# Mutational Analysis of a Nanobody Against an Mth938 Domain-Containing Protein

The target is an Mth938 domain-containing protein from Gnathostomata.

Target sequence: MSSPEIISLSWGQMKVQGSTTNYKDCKVWPGGSRAWDWRETGTEHSPGVQPADVKEVVEKGVQTLVIGRGMNEALKVSPSTVEYLEKQGIDVRVLQTEQAVKEYNALVAQGVRVGGVFHSTC

Starting nanobody, numbered sequentially along the chain: EVQLVESGGGLVQAGGSLRLSCAASGFLSGDAVNGWYRQAPGKQRVVVASIFSDDFKIYANSVKGRFTISRDNAKNTVYLQMNSLKPEDTAVYYCARVDLIGLSYKQSWGQGTQVTVSS

Predicted starting complex, target first:
């Protein structure tokens, strides 16, 4: 299955192709998306995104994973998360969320099996 | 308007090497992703390698370790160095450029160059 495009992004709102949900934080993978609920993993802005936050996307089978760390780049990404992804052979991009969405959509256009986790507020 | 011209294709024996070039001209944004695709006879066109404006590179698993994408910004040219070629690498190779414009994009294609790998 192909990765869905991110259709719109504004502060605290994201829409993904094939979903009717308006996400604040979302996970996206080839064939799907869902809300990224930080309570599931205990994630906070610091120390940031944990391996547990990306594990579901990794398990869907991706070549590349894009992390949107917030519109103001306030969400940190722990070094252990990058190491976890690299150990899986997954190319990882950690970016401000506007640029993250742009690069994610470019990878979708190129037919890459790309996934991501995106934070659309601070 | 962006124009892409591939060169460097040809016939090569298995185990050999070729270097493809993709020269870009026209109005080029600074925020783009360049890629190489290939289309084997009877197959869909698939991505082989991509390079981002900051030199981050992505490869299809079938070519990792054998192919290298690179860029010369002074010449607006993207390269694909293909080593240890196999008959299954036989395809028409296309370069493509995705110019990033807001949340949208514009994709441009070259004409293609034939690569034939004989056993």

All structures and binding effects described here are computed, and none has been measured.

1. With G35D and S50H installed, the nanobody is predicted to be an inferior binder. In the baseline, initially the starting design, G35 of CDR1 grazes target Q110, and S50 of CDR2 hydrogen-bonds to it. The variant has no reliable pose, but two larger side chains plausibly crowd this glutamine.

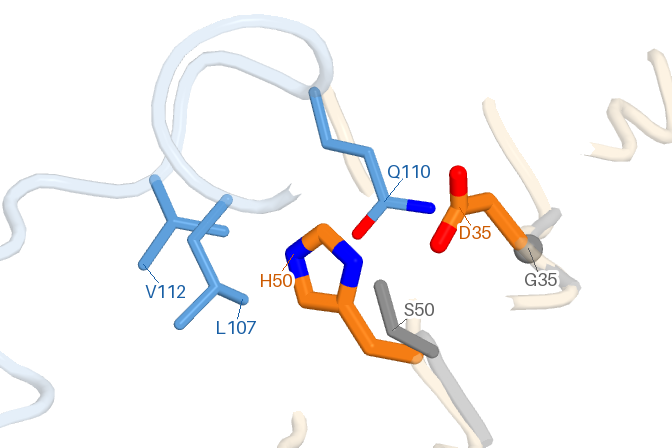
G35D and S50H overlaid on the baseline pose near target L107, Q110 and V112, with old side chains gray, new ones orange and target residues blue. These views use one predicted model apiece and draw its polar contacts as dashes; a bond that most other predictions lack is treated as absent in the text.

2. G35E is likely, relative to the baseline, detrimental to binding the target. Its contacts cannot be assigned with confidence. Since binder S50 is retained this time, the result suggests that a larger, acidic residue at position 35 is itself unwelcome beside target Q110.

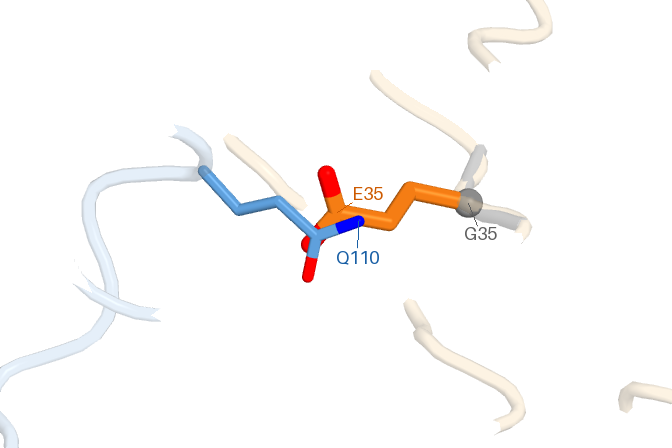
G35E overlaid on the baseline pose beside target Q110.

3. Carrying Y105M in CDR3, the modelled complex appears less stable than the baseline. The tyrosine hydrogen-bonds to target E5 and rests against target A109. Methionine lacks the hydroxyl and the ring, which may matter, although no dependable pose confirms this.

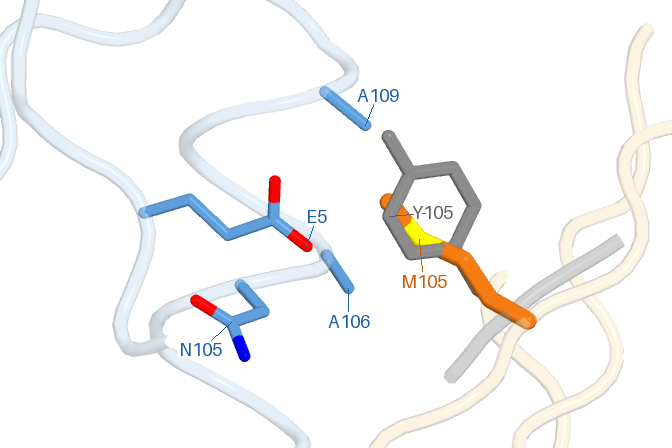
Y105M with target E5, N105, A106 and A109.

4. When D54M, I58D and L103I are applied, contact with the target is expected to weaken. In CDR2, the mutations remove a salt bridge to target R93 and put a charge where isoleucine lay against target T64 and L107. In CDR3, they reshape a side chain that met target S8, L9 and V101. The new pose is uncertain, and no single mutation can be blamed.

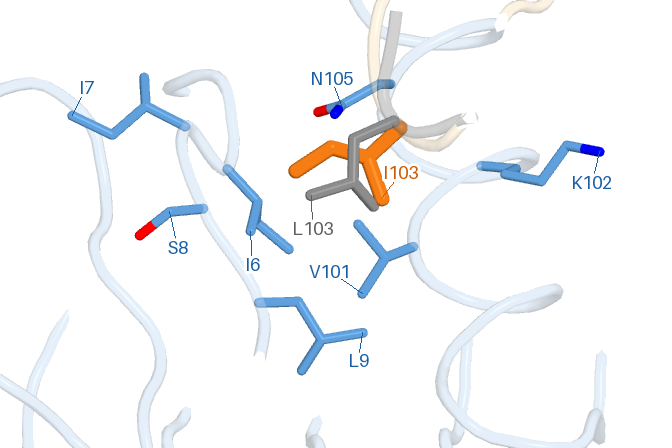
L103I among target S8, L9, V101 and N105.

5. With L100M and S104T installed in CDR3, the nanobody is predicted to be a far superior binder, and it becomes the baseline. Binder L100 lay against only target K102, whereas M100 also reaches E103 and A106 on the same helix. The longer, flexible methionine seems to follow this surface more closely. Binder position 104 makes no lasting contact before or after, so the contacts point toward methionine, but the two mutations are not separated here.

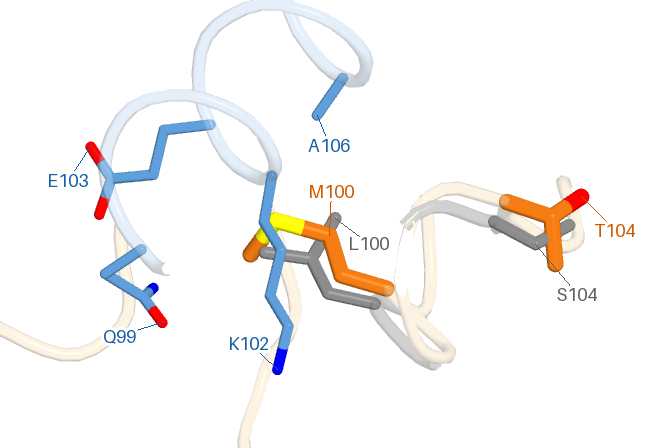
L100M and S104T with target Q99, K102, E103 and A106.

6. F56Y in CDR2 is predicted to be strongly detrimental to binding, relative to the new baseline. Both rings lie against D91 and R93 on a target strand, and tyrosine adds a hydrogen bond to D91. Binder V33 and Y37 also gain contacts, so the contacts do not explain the loss. One possibility is that stripping water from the hydroxyl costs more than its new bond returns.

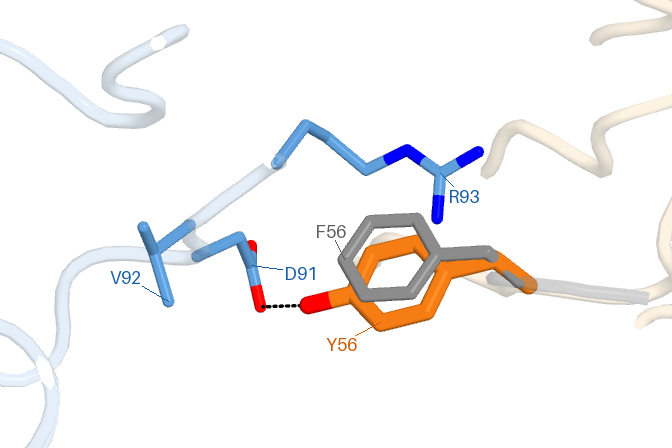
F56Y beside target D91, V92 and R93.

7. Carrying V33L, F56G and G102T, the computed complex appears much less stable than the baseline. In CDR1, V33 by now only skims target A106 and Q110, while leucine settles against both and against L107. Glycine at binder position 56, however, gives up nearly all contact with target D91 and R93, and binder L103 loses a backbone hydrogen bond to target N105. Binder position 102 scarcely reaches target K102 either way. The missing ring is a plausible cause.

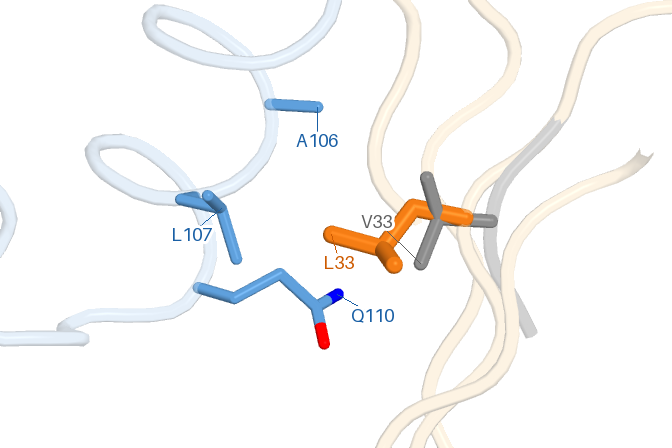
V33L with target A106, L107 and Q110.

8. When V33I, F52M and D54E are applied, predicted binding weakens sharply. Binder F52 had covered target E103 and L107, and binder D54 had paired with target R93. No trustworthy pose emerges to apportion the loss. The mutations preserve hydrophobicity or charge, which suggests that shape and reach also matter.

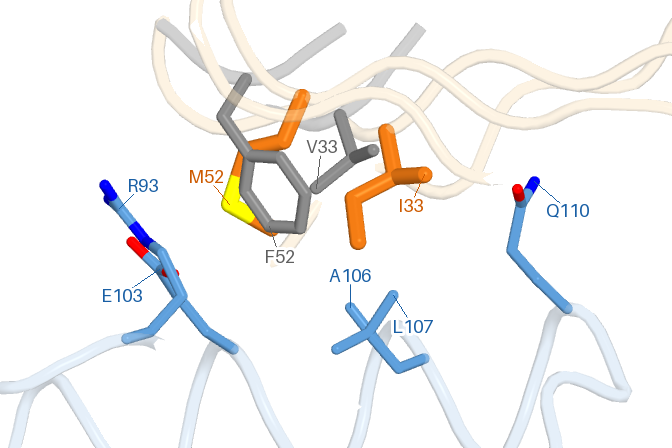
V33I and F52M with target R93, E103, A106, L107 and Q110.

9. With F56Y and M100L installed, the nanobody is expected to prove a far inferior binder. Tyrosine is already unfavorable alone, and the reversion removes the methionine that spanned target K102, E103 and A106. Unlike the variant of round 6, this one cannot be placed reliably, which is consistent with binder M100 helping to anchor the complex.

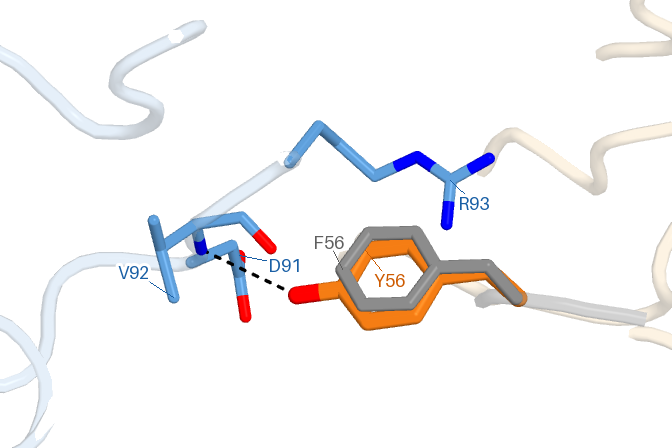
F56Y at target D91, V92 and R93.

10. The combination of F52V, I58V and Y105I is predicted to be highly detrimental to binding. It shrinks the CDR2 side chains that met target E103 and L107 (binder F52) and target T64 and D91 (binder I58), and removes the hydroxyl bonded to target E5. Lost packing is a reasonable inference, though the new contacts are unresolved.

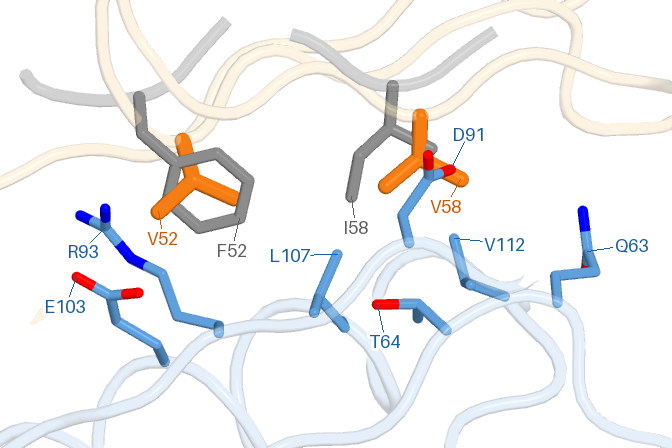
F52V and I58V with target T64, D91, R93, E103 and L107.

11. Carrying D54Y and F56D, the modelled complex appears far less stable than the baseline. Target R93 had been held by the charge of binder D54 and the ring of binder F56. Exchanging the acidic and aromatic positions yields no convincing pose, suggesting that their arrangement matters as much as their presence.

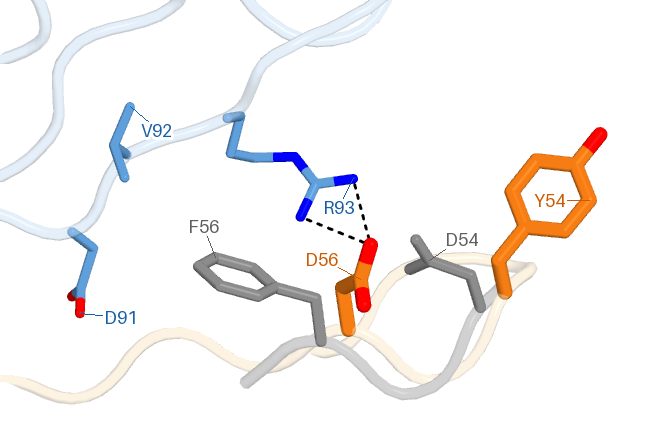
D54Y and F56D with target D91, V92 and R93.

12. When V33L is applied alone, contact with the target is expected to strengthen, and the mutation joins the baseline. Where valine only brushed target A106 and Q110, leucine fits against both and against L107, while binder F52 gains contact with target R93. The longer side chain probably fills a gap beside the helix. This implies that the other mutations of round 7 masked a useful change.

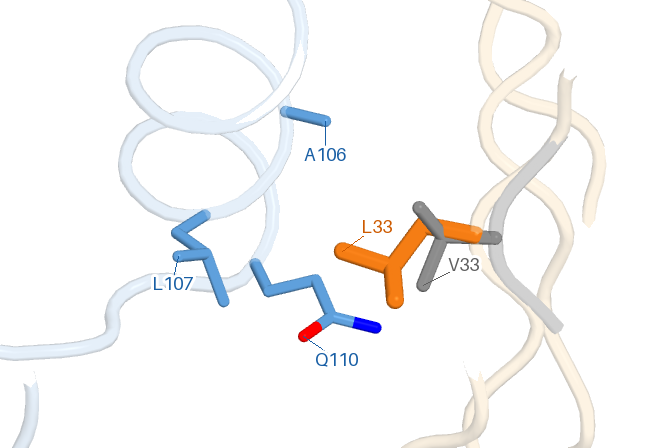
V33L beside target A106, L107 and Q110.

13. With Y105P installed, the nanobody is predicted to be a roughly equivalent binder, and the baseline is unchanged. Proline gives up the hydrogen bond to target E5 but lies against target N105 and A109. Binder I101 gains a backbone hydrogen bond to target K102, while binder D31 loses its salt bridge to that lysine and binder L103 leaves target L9. These changes seem to cancel. Proline may compensate by restraining the loop, as the methionine of round 3 could not.

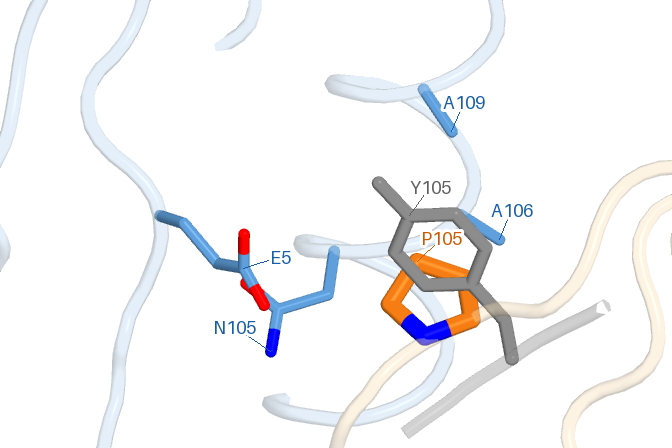
Y105P with target E5, N105, A106 and A109.

14. M100H is expected to be severely detrimental to binding, relative to the baseline. No credible pose is found. A rigid, polar imidazole presumably cannot follow target K102, E103 and A106 as methionine does.

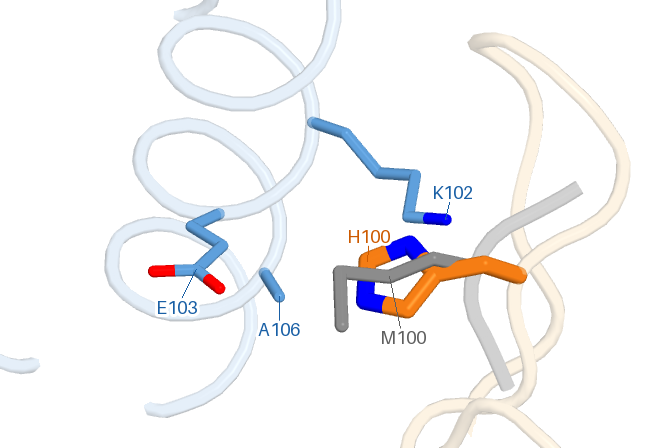
M100H with target K102, E103 and A106.

15. Carrying L33F, S50Y and G102Y, the computed complex appears much less stable than the baseline. Bulky rings replace the leucine fitted to the target helix, the serine bonded to target Q110 and a glycine near target K102. Crowding around Q110 would agree with round 1, but the pose is uncertain and the effects cannot be separated.

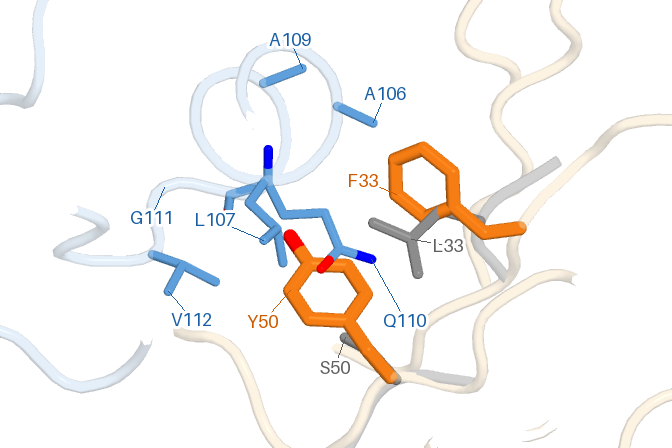
L33F and S50Y overlaid on the baseline pose near target A106, L107, Q110 and V112.

16. When D31N and N34M are applied in CDR1, predicted binding weakens. Asparagine keeps the hydrogen bond to target Q99 but loses the salt bridge to target K102, and binder position 34 loses its faint contact with target Q110. New contacts from binder Y37, V98 and Q107 do not compensate. The lost charge may contribute, although the same bridge disappears in round 13 without a net penalty.

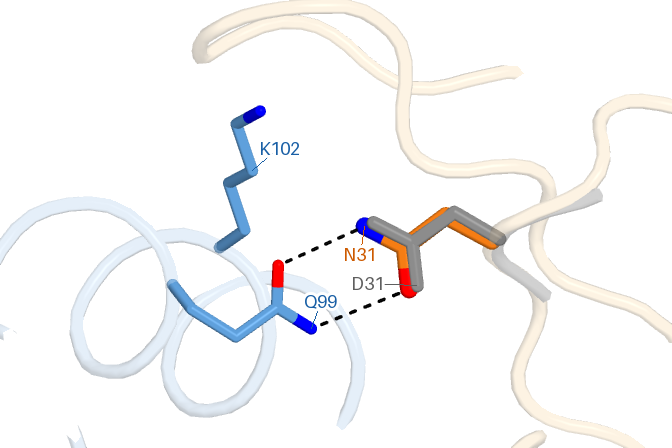
D31N with target Q99 and K102.

17. With V98L, L103I and Y105P installed in CDR3, the nanobody is predicted to be a superior binder, and all three are kept. Binder L98 extends from target A106 to A109 and Q110. Binder I103 loses target L9 but retains S8, V101 and the backbone hydrogen bond to N105. Binder P105 sits against target N105 and A106, and binder T104 takes over the hydrogen bond to target E5, while binder D31 again loses its salt bridge. Fuller coverage of the helix may explain the gain, but the credit belongs to the combination.

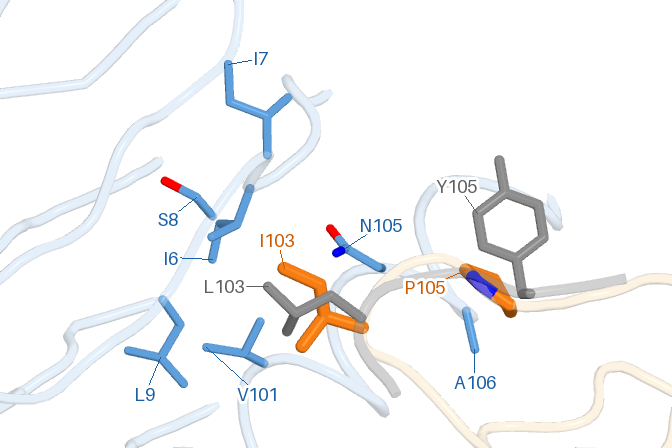
L103I and Y105P with target S8, L9, V101, N105 and A106.

The design from round 17 is the best overall and is predicted to bind far better than the start. It carries V33L, V98L, L100M, L103I, S104T and Y105P.

Final sequence: EVQLVESGGGLVQAGGSLRLSCAASGFLSGDALNGWYRQAPGKQRVVVASIFSDDFKIYANSVKGRFTISRDNAKNTVYLQMNSLKPEDTAVYYCARLDMIGITPKQSWGQGTQVTVSS

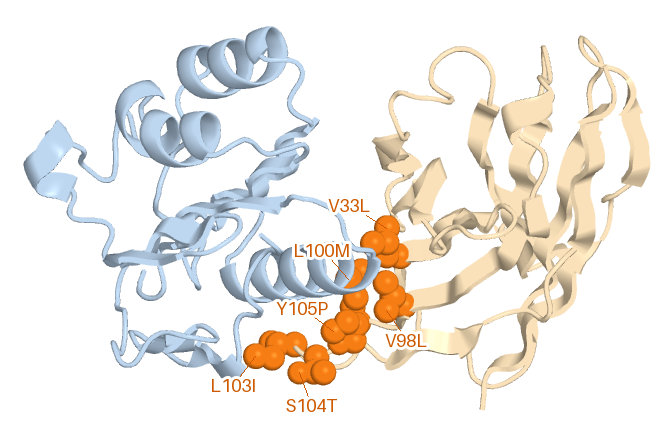
The final complex, with the target pale blue, the binder pale orange and side chains that differ from the start as orange spheres.

The predictions favor a binder that covers the target helix from K102 to Q110 with well-fitted nonpolar side chains: leucine at 33, methionine at 100 and, as part of a combination, leucine at 98. Around target Q110, they favor keeping the small binder residues G35 and S50, alongside framework Y37 and V47. In CDR2, they favor phenylalanines at 52 and 56 and aspartate at 54, which together engage target R93, with binder I58 against target D91. At the margins, binder D31 bonds to target Q99, and the CDR3 backbone bonds to target K102 and N105. Binder position 105 accepts tyrosine or proline, and in the best design T104 supplies the bond to target E5.

The predictions disfavor an acid at binder position 35, tyrosine at 56, histidine at 100 and methionine at 105. They also disfavor combinations that put bulky rings beside target Q110 or remove the CDR2 phenylalanines. Modest extensions of nonpolar side chains toward the helix accompany every predicted gain, whereas an added hydrogen bond does not guarantee one.